The target is a NUDIX domain-containing protein from Actinomycetes, and the sequence used here may represent a single domain of it. The binding site consists mostly of loops and strands, with some helical surface, and mixes aromatic side chains with charged ones. The binder is a nanobody (VHH).

Target sequence: MVAVLDDRQRLLLMRRHRFVFDRWVWELPGGYVDDEEEPAVCAAREVEEETGWRPGDVEPLLTFQPWVGSADAENLLFLSRSAKHIGAPTDVNEAEQVAWIPLVEARELVYSGEIAGAGTVIAVLELIAREARGEL

Starting nanobody: QVQLQESGGGLVQAGGSLRLSCAASAATFSTLDMGWYRQAPGKERAAAAAAGVFGTIFAADSVKGRFTISRDNAKNTVYLQMNSLKPEDTAVYYCWADDVLYPSKYYWGQGTQVTVSS

Structure prediction before any mutation:
């Protein structure tokens, strides 16, 4: 998954339906890493396909194991500080709604449960912490 | 990568039945939540029914009691039994999958047209 920020500290998010609790939530773009691609390159391509935005330079944000007791499923989070609008997403079924959401608002969406996926929650809270330290 | 192959759509009279199939190409079927989303003409795509690997069964209120989802682990396939079909069920039905280990990306089939005539 890629946290894509713009120069106004807005985060690129996609709206997805989660059937388990029958709600629409906001999530980071980015897909499963192909074995034959570099993870950062694959993640950037997936963002463009899902959102129609091409991220700039992609750097590691952090990694985590959501199933640490049961499976080896390392999830990779990346950061990009720029994006270019290329057009409509080529994977139109992924991008029900795409929006640039101010990072402060994204934090409130975490508290209200409108951001609920572990990777997106982790990324938002990490970026808020970096902003508070002047490190964005 | 997960590839999804759908089948089973078509034209049917109101009150009739259809069965949709979706086979996953990936050996990771055991970690895939799977189901169908549908898009009616002029409408946004909406979840119709889904079956999770941990036992959650979802059906939209508009299809409860009429649609039944099931999994065949031996064939890496999910089935949607659609009974008592109504003209309002006319849509493109997209097979959908989500890998519970890597939930950042949904996988979609090509779509299967279902048309219910009155």

Residues are numbered sequentially along each chain, without an antibody numbering scheme. All structures and outcomes are computed rather than measured, and come from assessing the interface of each predicted complex.

At the start, side chains from all three CDRs gather around target F19, while CDR3 also reaches target R16, R18, E46 and W67. Each variant is built from, and compared with, the best design so far, called the template.

## Variant 1: D33N and L101F

With D33N in CDR1 and L101F in CDR3, predicted binding is essentially unchanged. Binder N33 rests on target F19 as the aspartate did. Binder F101 adds contact with target A71, but backbone hydrogen bonds from CDR3 to target N75 and W67 disappear, so gains and losses may cancel. The starting design remains the template.

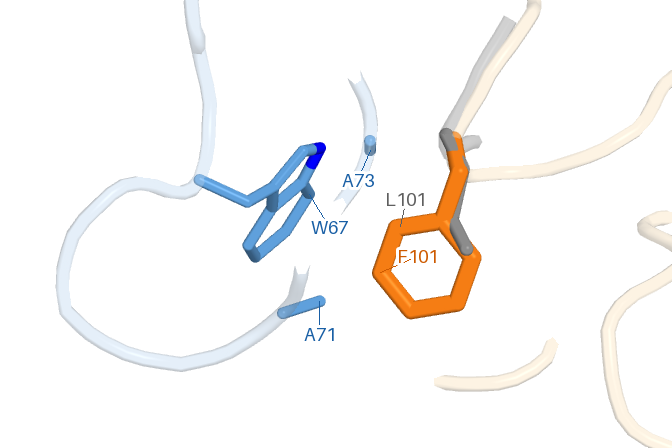
L101F is shown with the old side chain in gray, the new one in orange, and target W67, A71 and A73 in blue. Throughout, dashed lines are the polar contacts of just the one model drawn; the text counts only contacts that most of the models share.

## Variant 2: Y102Q and Y107F

The CDR3 pair Y102Q and Y107F underperforms in silico and is dropped. Binder Y102 lies against target Y32 and A73, whereas glutamine only grazes that region. Binder F107 makes closer contact with target Y32, apparently too little to offset the missing ring at 102.

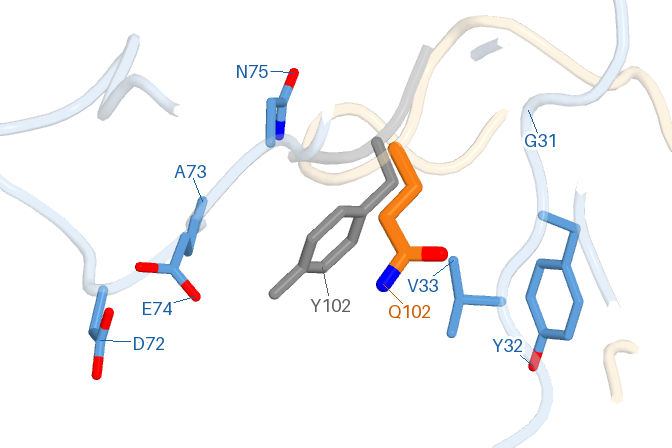
Y102Q appears with target G31, Y32, V33 and A73.

## Variant 3: D33E and K105H

Computed binding goes down sharply with D33E and K105H, so the template stands. Binder K105 in CDR3 forms a salt bridge with the helical target residue E46. Histidine, shorter and mostly neutral, loses it and settles on target Y32. Binder E33 also loses contact with target F19, so either replacement could contribute.

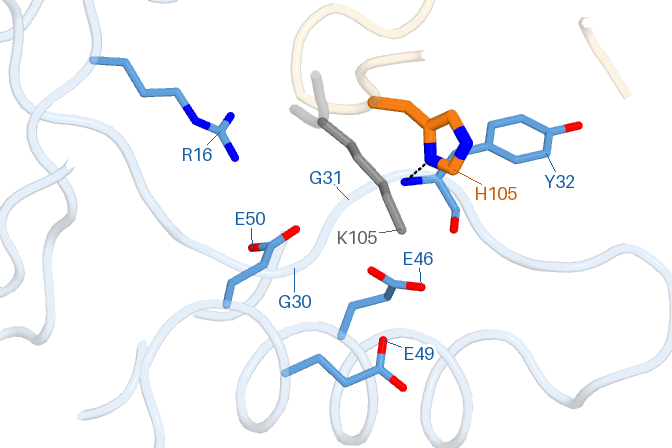
K105H is shown near target G31, Y32 and E46.

## Variant 4: S104N and Y106W

Together, S104N and Y106W in CDR3 are predicted to improve binding. Binder W106 gives up the tyrosine's hydrogen bond to the backbone of target H17, but stays against target R16 and R18 and extends to E94. A broad indole ring plausibly suits these long side chains. Binder N104 keeps the serine's contacts and adds a hydrogen bond to the backbone of target L28. Their effects cannot be separated here, and both enter the template.

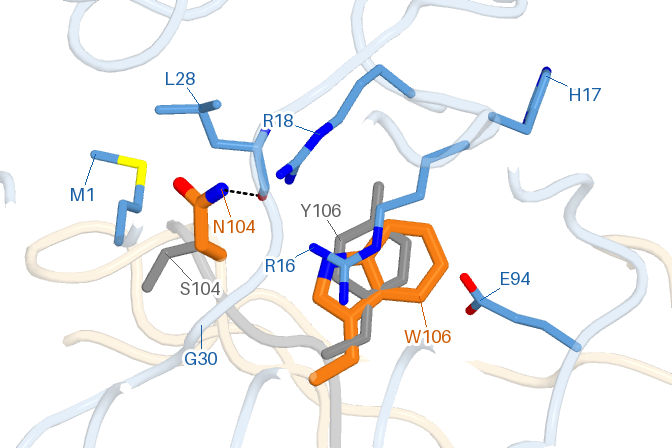
S104N and Y106W are drawn with target R16, H17, R18, L28 and E94.

## Variant 5: A50Y and G52N

The variant carrying A50Y and G52N in CDR2 comes out far behind in the prediction and is set aside. Binder Y50 still meets target F19, but binder D33 and T56 no longer do, and N52 finds no lasting partner. The large ring may crowd a cluster that fits well around alanine.

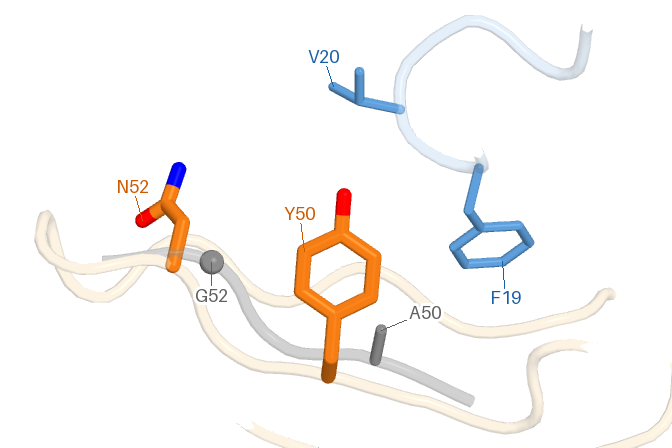
A50Y and G52N appear beside target F19 and V20.

## Variant 6: F54Y and L101F

Predicted binding is weaker with F54Y in CDR2 and L101F, and neither is kept. Binder Y54 touches target W67 just as phenylalanine did. Binder F101 again reaches target A71, and binder V100 again loses its backbone hydrogen bond to target W67. The repetition suggests that a ring at 101 shifts the neighboring backbone.

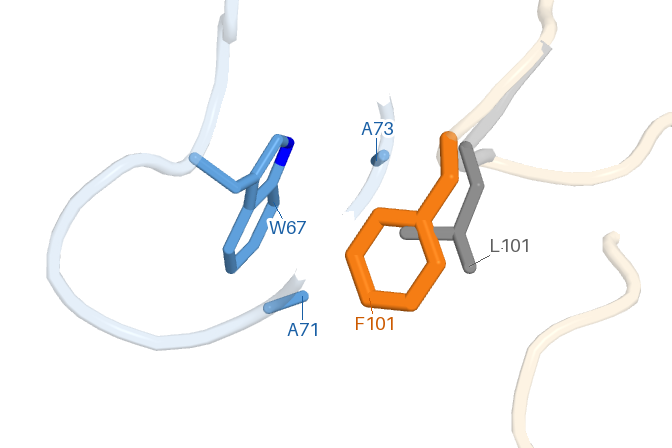
L101F is drawn with target W67, A71 and A73.

## Variant 7: N104G and K105I

Combining N104G with K105I is predicted to impair binding, leaving the template as it is. There, binder K105 pairs with both E46 and D91 of the target. Isoleucine preserves contact with target G31 and Y32 but cannot form salt bridges. Glycine at 104 loses target M1 and L28, and may also loosen the loop, since binder P103 and W106 both let go of target R18.

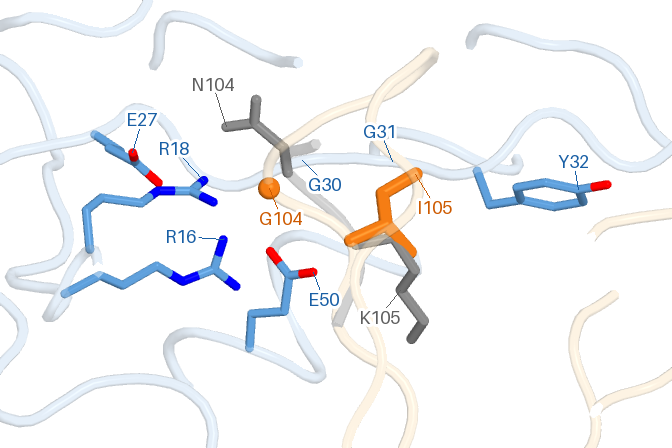
N104G and K105I are shown with target R16, R18, G31 and Y32.

## Variant 8: T56W and K105S

With T56W in CDR2 and K105S, the design underperforms badly in silico and is discarded. Binder S105 touches only target G31, leaving the salt bridges broken. Binder W56 spreads across target F19 and V20, while binder D33 loses F19. The added aromatic surface does not appear to replace the charge pairing, and may itself disturb the fit.

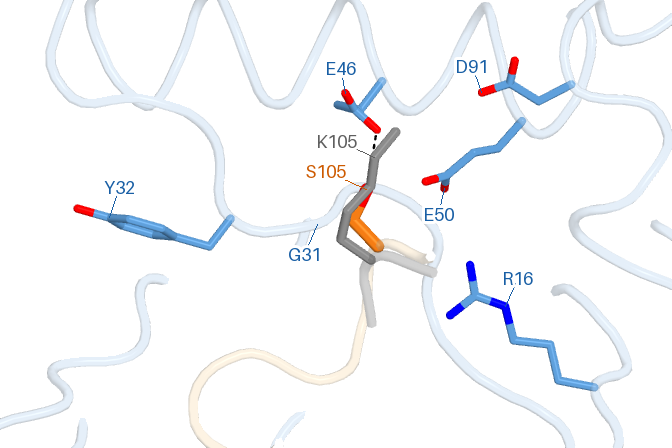
K105S appears with target G31, Y32, E46 and D91.

## Variant 9: T56Y and P103W

T56Y and P103W make predicted binding much weaker, and neither is retained. In CDR3, the backbone of binder P103 hydrogen-bonds to target R18. Tryptophan trades that bond for contact with target M1, F64, P66 and A118, while binder Y56 shifts from target F19 to V20. Proline may hold a loop shape that is worth more than the new hydrophobic contact.

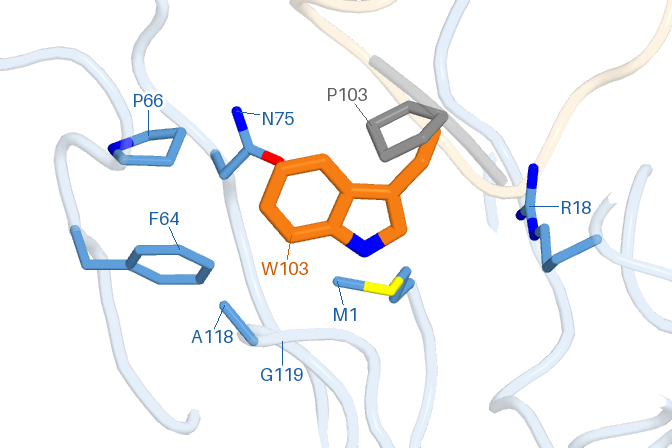
P103W is drawn among target M1, R18, F64, P66 and A118.

## Variant 10: D33N and N104S

Computed binding goes up with D33N and N104S, and this variant becomes the template. Binder N33 stays on target F19. Restoring serine at 104 removes the hydrogen bond to target L28, which suggests that this bond is dispensable. Elsewhere, binder V100 and Y102 gain contact with target W67 and V33, respectively. A small settling of CDR3 may be responsible, as contacts at the replaced positions do not explain the gain.

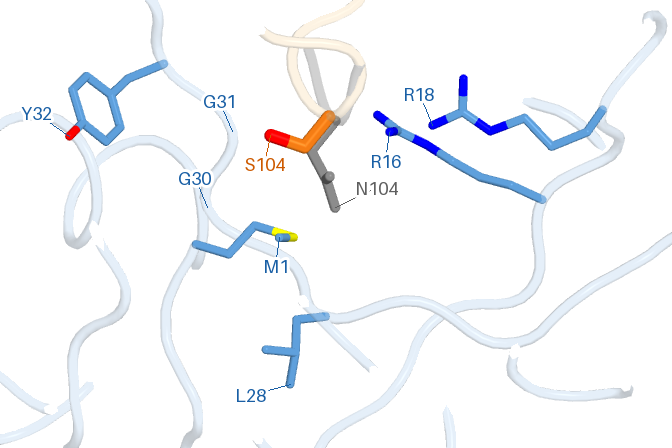
N104S is shown near target M1, R16 and L28.

## Variant 11: D98Y and Y102I

The CDR3 replacements D98Y and Y102I are predicted to impair binding severely and are not adopted. Binder D98 forms a salt bridge with target R18, which tyrosine exchanges for contact with target F19. Binder I102 leaves target V33 and A73 for Y32. Backbone hydrogen bonds to target W67 and N75 also vanish, suggesting a disturbance along the loop.

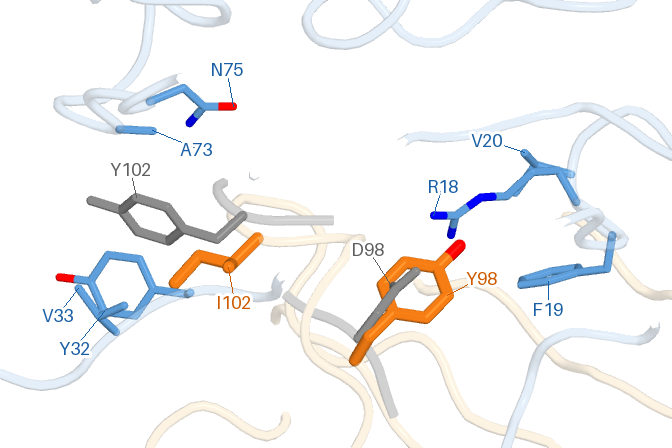
D98Y and Y102I appear with target R18, F19, Y32, V33 and A73.

## Variant 12: T56R and Y107T

With T56R and Y107T, the variant falls well behind in the prediction, and the template stays. Binder R56 gains a hydrogen bond to the backbone of target V20 but loses F19, against which the compact threonine seems to fit better. Binder position 107 has little direct contact before or after, although it could support CDR3: binder Y102 loses target V33, and W106 loses target E94.

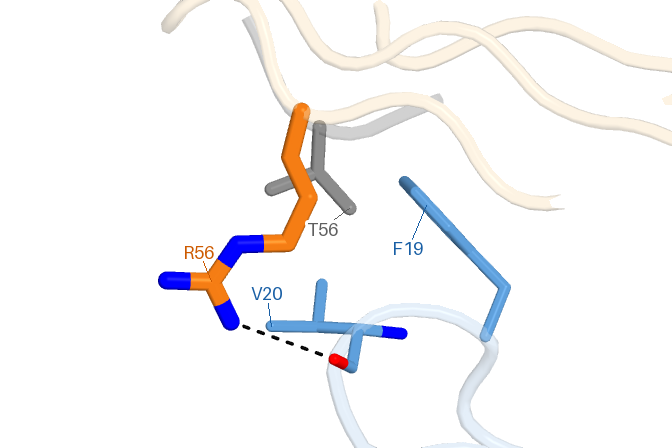
T56R is drawn beside target F19 and V20.

## Variant 13: F54W and P103I

Computed binding drops steeply with F54W and P103I, so both are left behind. Binder W54 remains on target W67, and I103 keeps the backbone bond to target R18 while adding contact with target M1. Binder V100 and Y102 lose some packing, but the contacts hardly explain so large an effect. Losing proline's backbone constraint is again a possible cause.

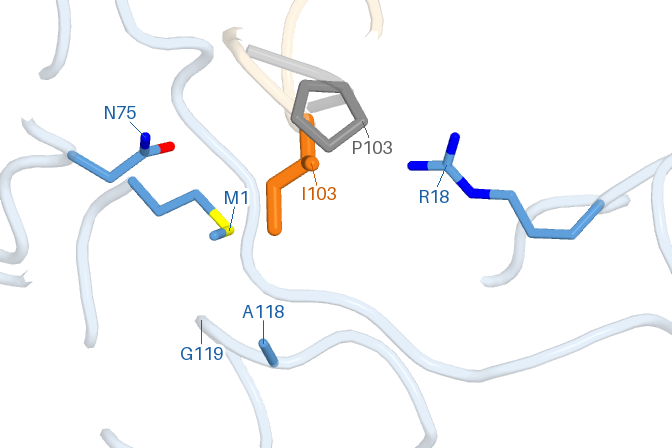
P103I is shown with target M1, R18 and N75.

## Variant 14: Y102N and W106H

The combination of Y102N and W106H greatly underperforms the template in silico and is not kept. Binder N102 loses target V33 and A73 and merely brushes Y32. Binder H106 retains target R16 but not R18 or E94. Both side chains are probably too small to cover their patches, and binder L101 and K105 lose contacts as well.

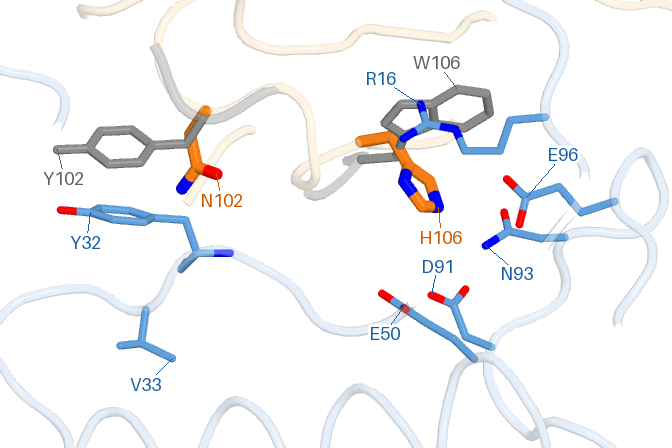
Y102N and W106H appear near target R16, Y32 and V33.

## Variant 15: S104A and W106L

Predicted binding is far weaker with S104A and W106L, and the template is unchanged. Binder A104 preserves the serine's contact with target M1 and its backbone bond to target R16. Binder L106, like histidine before it, loses target R18 and E94. This makes the missing indole the likelier cause and suggests that hydrophobicity alone is insufficient there.

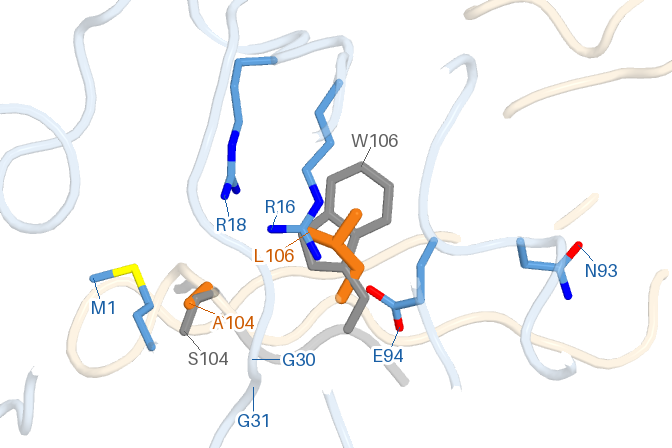
S104A and W106L are drawn with target M1, R16, R18 and E94.

## Variant 16: W96A and Y102N

W96A and Y102N, both in CDR3, come out far behind in the prediction and are not carried forward. In the template, binder W96 lies against target F19, and Y102 against target V33 and A73. The variant cannot be placed reliably on the target, so its contacts are unknown. Removing aromatic support from separate parts of the site is a plausible explanation.

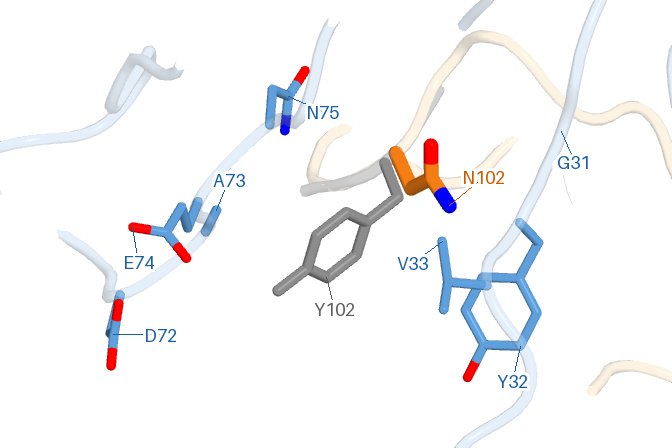
Y102N is shown with target Y32, V33 and A73.

## The final design and what the target favors

The best design overall is variant 10, which differs from the start by D33N and Y106W. Its interface is modelled with confidence, and its predicted binding is much stronger than that of the starting nanobody, although neither replacement is tested alone.

Final nanobody: QVQLQESGGGLVQAGGSLRLSCAASAATFSTLNMGWYRQAPGKERAAAAAAGVFGTIFAADSVKGRFTISRDNAKNTVYLQMNSLKPEDTAVYYCWADDVLYPSKWYWGQGTQVTVSS

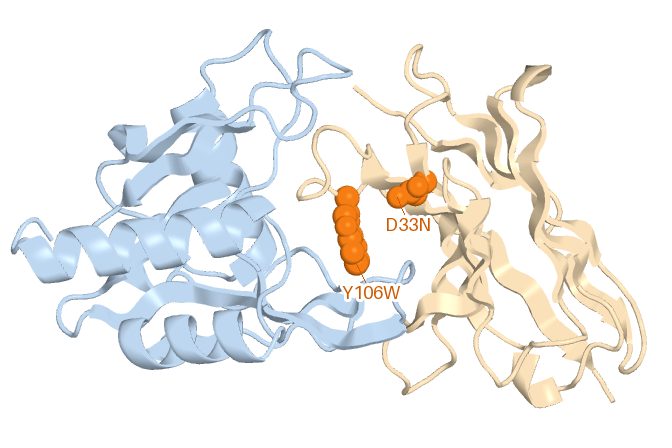
The final complex has the target in pale blue and the binder in pale orange, with the D33N and Y106W side chains as orange spheres.

The predictions favor a binder that surrounds target F19 with a mixture of aromatic side chains, F58 and W96, and compact ones, N33, A50 and T56. At target W67, they favor keeping binder F54 and L101, together with the backbone hydrogen bonds from binder V100 and L101 to target W67 and N75.

CDR3 carries much of the remaining interface. The favored pattern has an acid at binder 98 facing target R18 and a lysine at 105 reaching target E46. It also places tyrosine at 102 against target V33 and A73, proline at 103, and a broad tryptophan at 106 across target R16, R18 and E94. Serine suffices at 104.

Because the replacements come in pairs, these preferences are inferences. The predictions argue against bulky residues at binder 50 and 56, removing the charges at 98 and 105, replacing P103, and shrinking the aromatic side chains at 96, 102 and 106.